Designing a minibinder against a Salmonella aminoglycoside-resistance protein

A tyrosine on one of the target's helices offers a binder both an aromatic ring to lean on and a hydroxyl for hydrogen bonding. The target is the aminoglycoside-resistance protein of Salmonella enterica I, and the binder is an 86-residue minibinder.

Target sequence: MAQLLKALRYPLDLWQSTADVQGDEYHIVLTLARIWYTLSTGRFTSKDAAADWLLPQLPEEYAATLRAAQREYLGLEQQDWHILLPAVVRFVDFAKAHIPTQFT

Starting binder: MSKFEELMKRIEAKVEKRQKDIISPDDMEVVIPSILFQEVDDSNFDKQVEVVAKLVKENGNVDPNDIEGNKKIAIEIIRKALEKLQ

That tyrosine, target Y10, meets D21 from the binder's first helix and V30, V31 and S34 from its second. Binder F37 nestles among target L8, T31, R34, I35 and F44, and the following loop reaches toward target K47. Nothing here is measured in a lab: all structures and outcomes are computed. Each mutant is made from, and compared with, the best design so far.

1. Is S34P bad news for binding? Prediction: yes, very bad news. In helix 2, the serine hydrogen-bonds to the backbone of target A7 and rests against A7 and Y10. The mutant cannot be placed on the target reliably, so its contacts are unknown. Proline lacks both the hydroxyl and a backbone NH, so it plausibly removes that bond and distorts the helix.

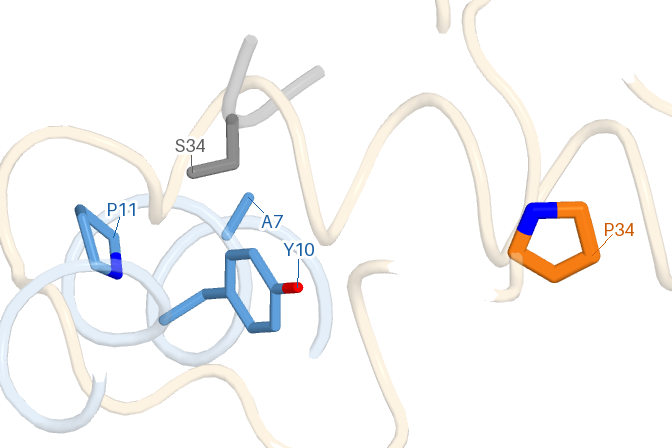
S34P, overlaid on the earlier pose near target A7, Y10 and P11, with the old side chain gray, the new one orange and target residues blue. In every panel, a dashed line is a polar contact in that particular model; the description keeps to bonds found in a majority of the models.

2. Is the D21W mutant expected to keep, gain or lose binding? Prediction: it is likely to lose binding. The helix 1 aspartate touches target Y10 and hydrogen-bonds to it, whereas tryptophan finds no lasting contact. Binder R18 picks up a hydrogen bond to that tyrosine, apparently too little to replace the small polar partner.

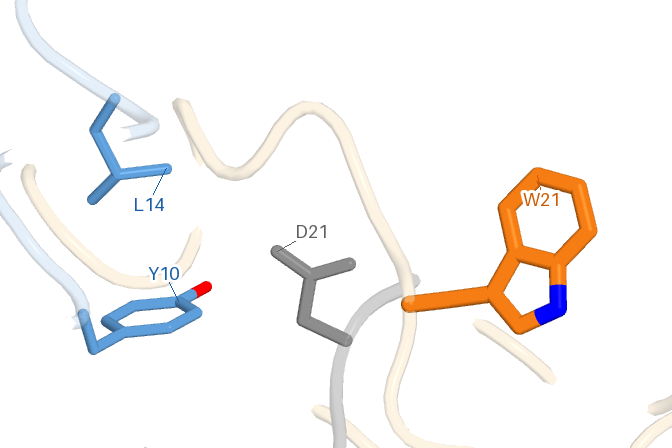
D21W beside target Y10 and L14.

3. Does K14I/R18Y cost any binding? Prediction: yes, binding is lost. In helix 1, isoleucine gives up the lysine's salt bridge to target D24, while tyrosine lies against target L14 as arginine did. The backbone hydrogen bond between binder Q38 and target K47 also disappears. The missing charge pair is a plausible cause, but this mutant alone cannot separate the mutations.

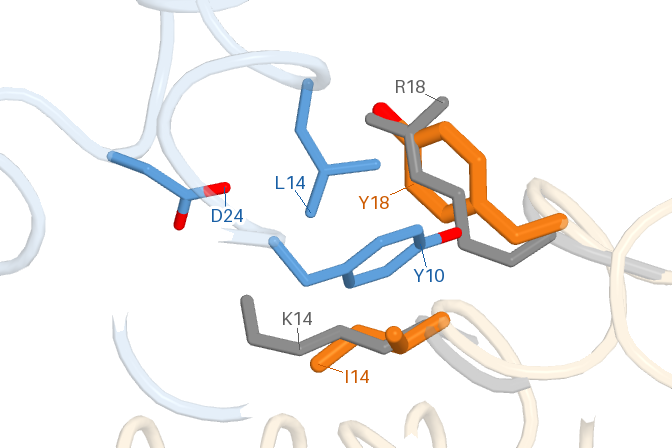
K14I/R18Y with target Y10, L14 and D24.

4. Does E29K/V49I improve complementarity at the interface? Prediction: no, binding is about unchanged. Both original residues only graze the target. In helix 2, K29 now makes a backbone hydrogen bond with target Q3; in helix 3, I49 leans on target Q3 and L4. Binder F45 also reaches target A7, yet these additions bring no evident benefit.

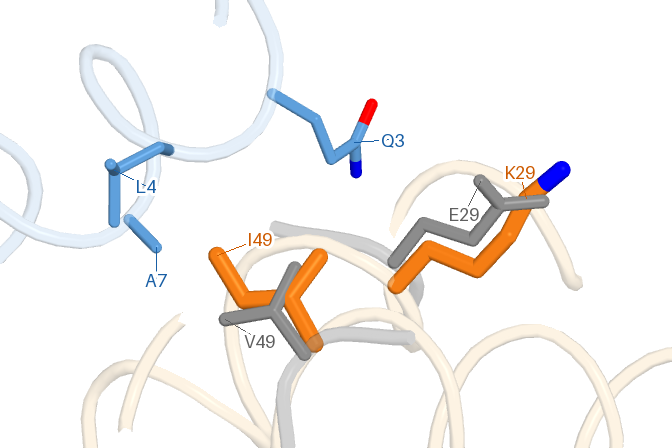
E29K/V49I with target Q3, L4 and A7.

5. Say we put D41T into the binder: gain, loss or no real change in binding? Prediction: loss. This loop aspartate forms a salt bridge with target R34, sits against S46 and K47, and hydrogen-bonds to Y73 and the K47 backbone. Threonine merely touches target R34, and binder F37, Q38 and V40 lose contacts too. The carboxylate seems to anchor the loop.

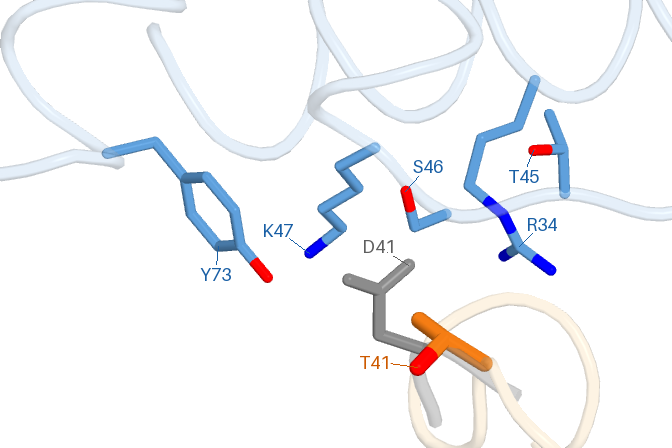
D41T among target R34, S46, K47 and Y73.

6. Is R18Y bad news for binding? Prediction: no, it is good news. Arginine touches only target L14, while the ring lies against both Y10 and L14, probably covering this hydrophobic patch better. Binder R10 also meets target H27, and binder K17 hydrogen-bonds to the backbone of target D20. By comparison, K14I looks like the liability in mutant 3. R18Y is carried forward.

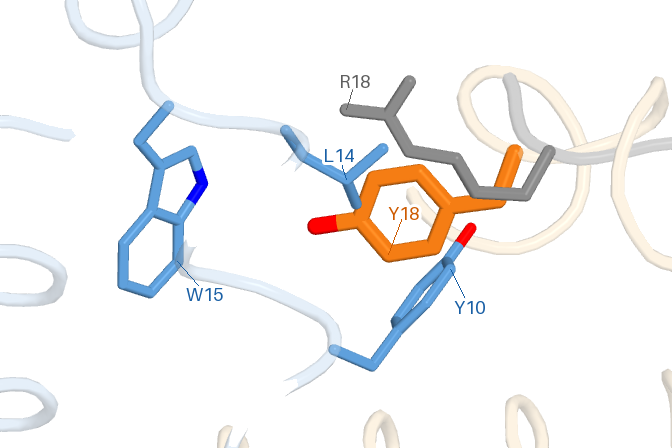
R18Y beside target Y10, L14 and W15.

7. Should K17R/D41E keep, gain or lose binding? Prediction: it is likely to keep it. Glutamate preserves the loop's contacts with target S46, K47 and Y73, suggesting that the carboxylate matters more than chain length. In helix 1, arginine only brushes target D20, and binder Q38 loses its bond to target K47, with no clear net cost.

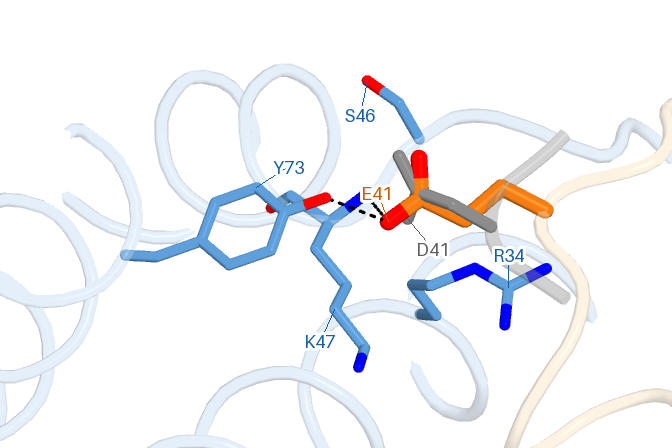
D41E among target R34, S46, K47 and Y73.

8. Does R10K/D26E cost us anything in binding? Prediction: yes, binding drops. In helix 1, R10 forms a salt bridge with target D24 and rests on H27; lysine holds neither, and binder Q38 loses its bond to target K47. Position 26 in helix 2 has no stable contact either way. Arginine's longer reach and flat, charged tip may be what is missed, though R10K is not tested alone.

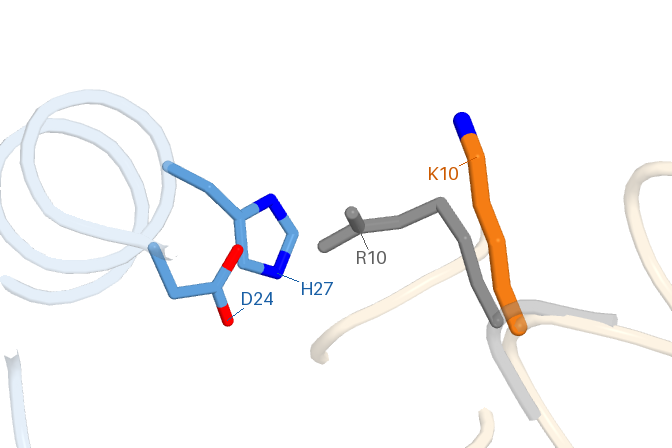
R10K with target D24 and H27.

9. Does V49I alone improve the fit to the target? Prediction: no, binding stays about level. The larger helix 3 side chain turns a glancing touch on target Q3 and L4 into real packing, while binder K14 loses its salt bridge to target D24. These effects may cancel, or both may be small.

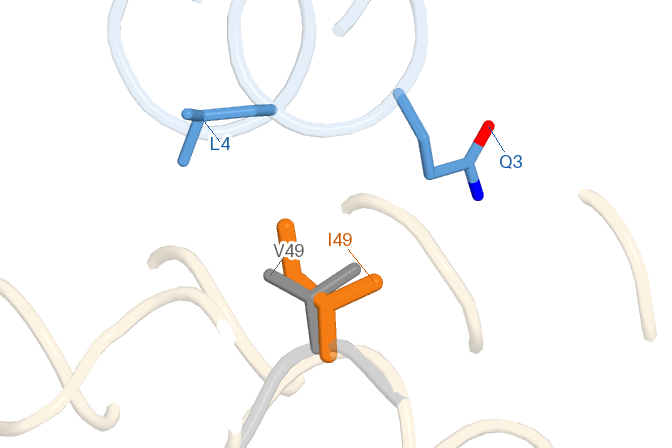
V49I beside target Q3 and L4.

10. Say we introduce A53K: gain, loss or no real change in binding? Prediction: no real change. The helix 3 alanine has no lasting target contact, and lysine only skims target Q3, so the position appears peripheral.

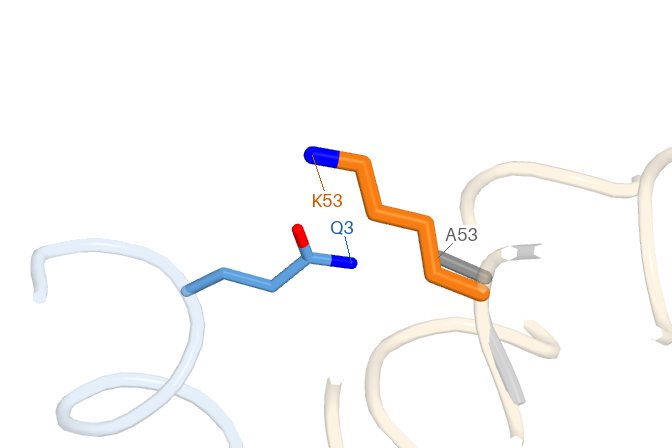
A53K near target Q3.

11. Is S34N/D41A bad news for binding? Prediction: yes, the loss is large. Asparagine retains the hydrogen bond to target A7 but shifts its packing from A7 and Y10 to Y10 and P11. Alanine abandons target S46, K47 and Y73, making only a backbone bond with R34. Binder R10 and Q38 shed contacts, though V30 gains target Y10. The missing carboxylate probably contributes, as in mutant 5, and asparagine's bulk may add to the harm.

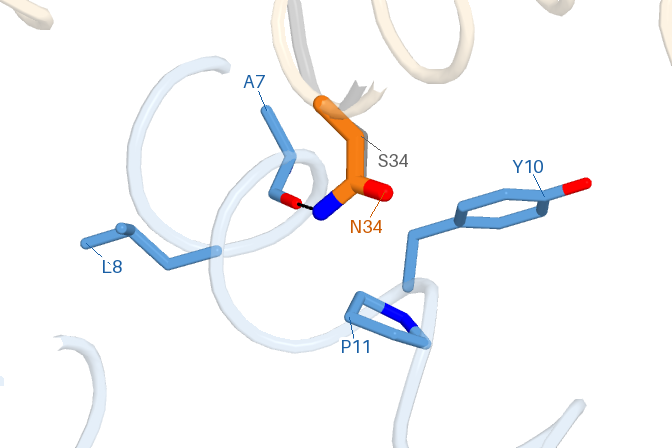
S34N with target A7, L8, Y10 and P11.

12. Is F4L expected to keep, gain or lose binding? Prediction: it is likely to keep it. Neither side chain engages the target from this early position in helix 1, and leucine preserves its hydrophobic character.

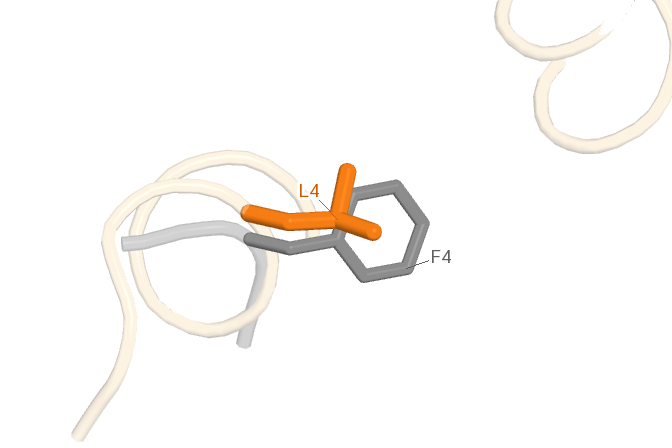
F4L, with no target residue close enough to draw.

13. Does F37W cost any binding? Prediction: yes, binding weakens. From helix 2, tryptophan keeps the phenylalanine's contacts with target L8, R34 and F44 but loses T31 and I35. The larger ring probably cannot seat as fully in this largely hydrophobic pocket.

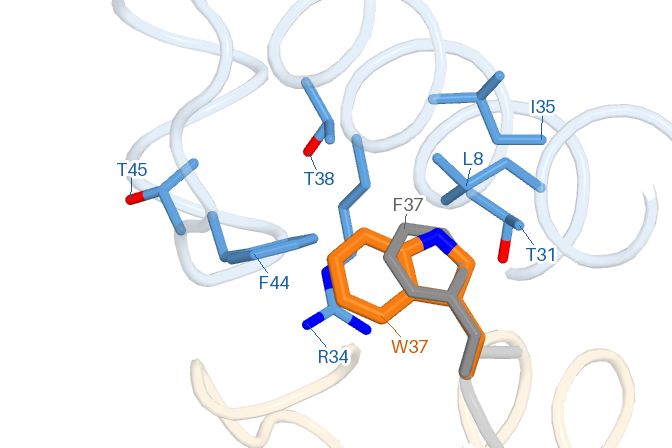
F37W among target L8, T31, R34, I35 and F44.

14. Does V62I/E68L improve complementarity with the target? Prediction: no, binding is essentially unchanged. Binder position 62 lies in a loop and 68 in helix 4, and neither holds a target contact before or after.

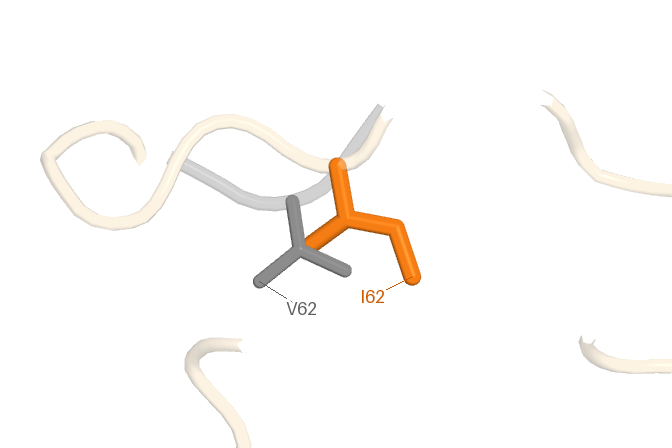
V62I, with no target residue within drawing range.

15. Say we build R10Y/V30L: gain, loss or no real change in binding? Prediction: a large loss. Replacing the arginine forfeits target D24 and H27. In helix 2, leucine extends valine's contact with target K6 to A7 and Y10, but binder K17, F37 and Q38 let go of target D20, F44 and W15, respectively. The lost salt bridge, crowding by leucine, or both could be responsible.

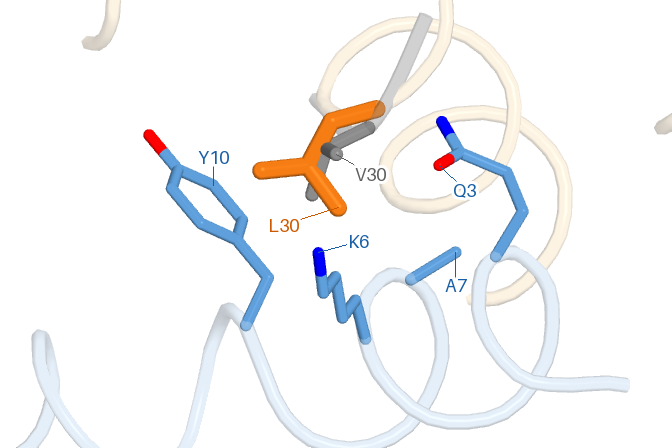
V30L with target Q3, K6, A7 and Y10.

16. Is P33L/E76K bad news for binding? Prediction: no, it is good news. In helix 2, leucine settles onto target A7, which proline hardly reaches. Binder D26 and E29 gain hydrogen bonds with target Q3, while K17, Q38 and F45 each give up contact. Binder position 76 stays off the interface. Better packing and a more regular helix are plausible reasons, but the charge reversal could contribute. Both mutations are carried forward.

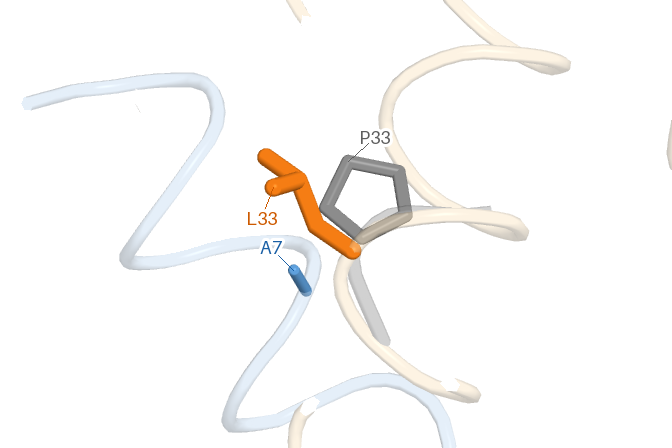
P33L beside target A7.

17. Should L33F keep, gain or lose binding? Prediction: it is likely to lose binding. Phenylalanine still rests on target A7 and adds Q3, so the contacts do not explain the decline. The rigid ring may simply fit less comfortably than leucine.

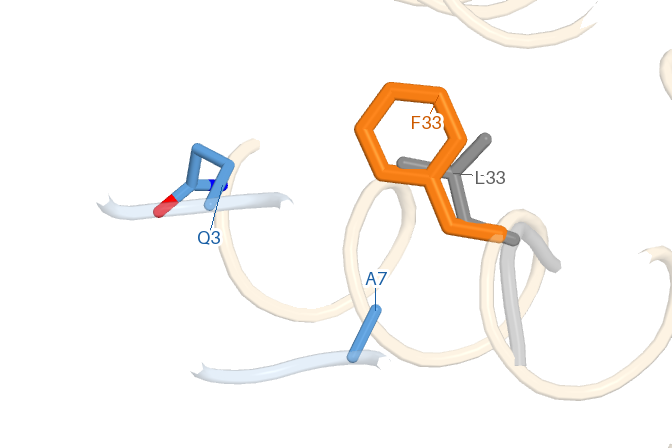
L33F with target Q3 and A7.

18. Does D41L cost us anything in binding? Prediction: yes, binding falls. Leucine loses the aspartate's hold on target S46 and K47 and only grazes R34 and Y73. Binder V40 and D42 lose backbone bonds with target R34, and binder S43 leaves target T45, although Q38 and F45 regain some packing. A side chain that cannot accept hydrogen bonds seems ill suited to this polar site.

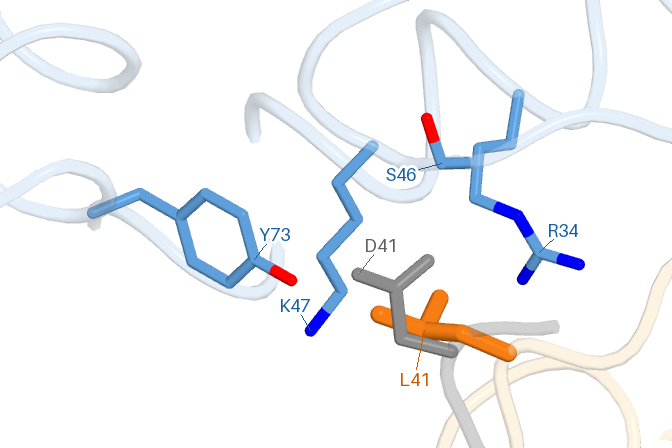
D41L among target R34, S46, K47 and Y73.

19. Does D42E improve the fit at the interface? Prediction: no, binding stays much the same. Either loop residue makes a backbone hydrogen bond with target R34, which probably explains why side-chain length matters little.

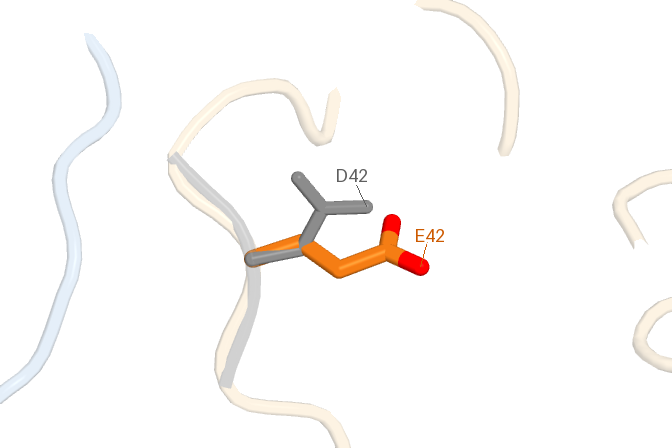
D42E, shown without target residues.

The best design overall is mutant 16, carrying R18Y/P33L/E76K. It is predicted to bind far better than the start, and its interface is modelled with confidence.

Final binder: MSKFEELMKRIEAKVEKYQKDIISPDDMEVVILSILFQEVDDSNFDKQVEVVAKLVKENGNVDPNDIEGNKKIAIKIIRKALEKLQ

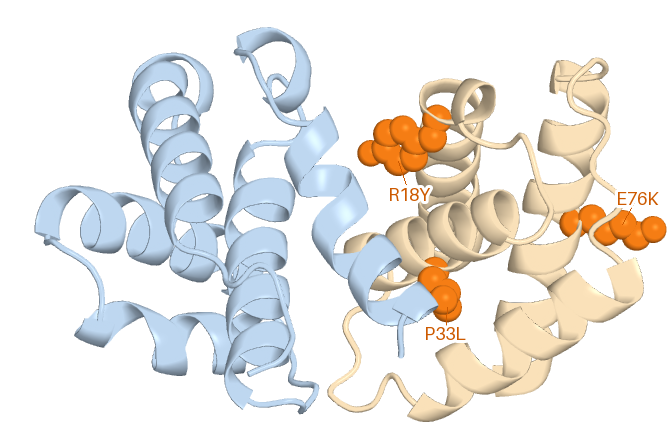
The final complex, with the target pale blue, the binder pale orange and the side chains of R18Y/P33L/E76K as orange spheres.

What does this target want from a binder? Around target A7, Y10 and L14, the predictions favor tyrosine at binder position 18, a small hydrogen-bonding aspartate at 21 and serine at 34. They also favor leucine at 33, though its gain is seen only together with E76K. The pocket lined by target L8, I35 and F44 prefers phenylalanine at binder position 37.

At the polar patches, the predictions favor a carboxylate at binder position 41, either aspartate or glutamate, to meet target Y73 and the K47 backbone. Opposite target D24, they point to keeping the binder's positively charged R10 and K14, although that evidence comes from double mutants.

They argue against proline at binder position 34, uncharged replacements at 41, tryptophan at 21 or 37, and phenylalanine at 33. Extra contact from helix 3 brings little predicted benefit: matching the shape and chemistry of each patch appears to matter more than simply touching more of the target.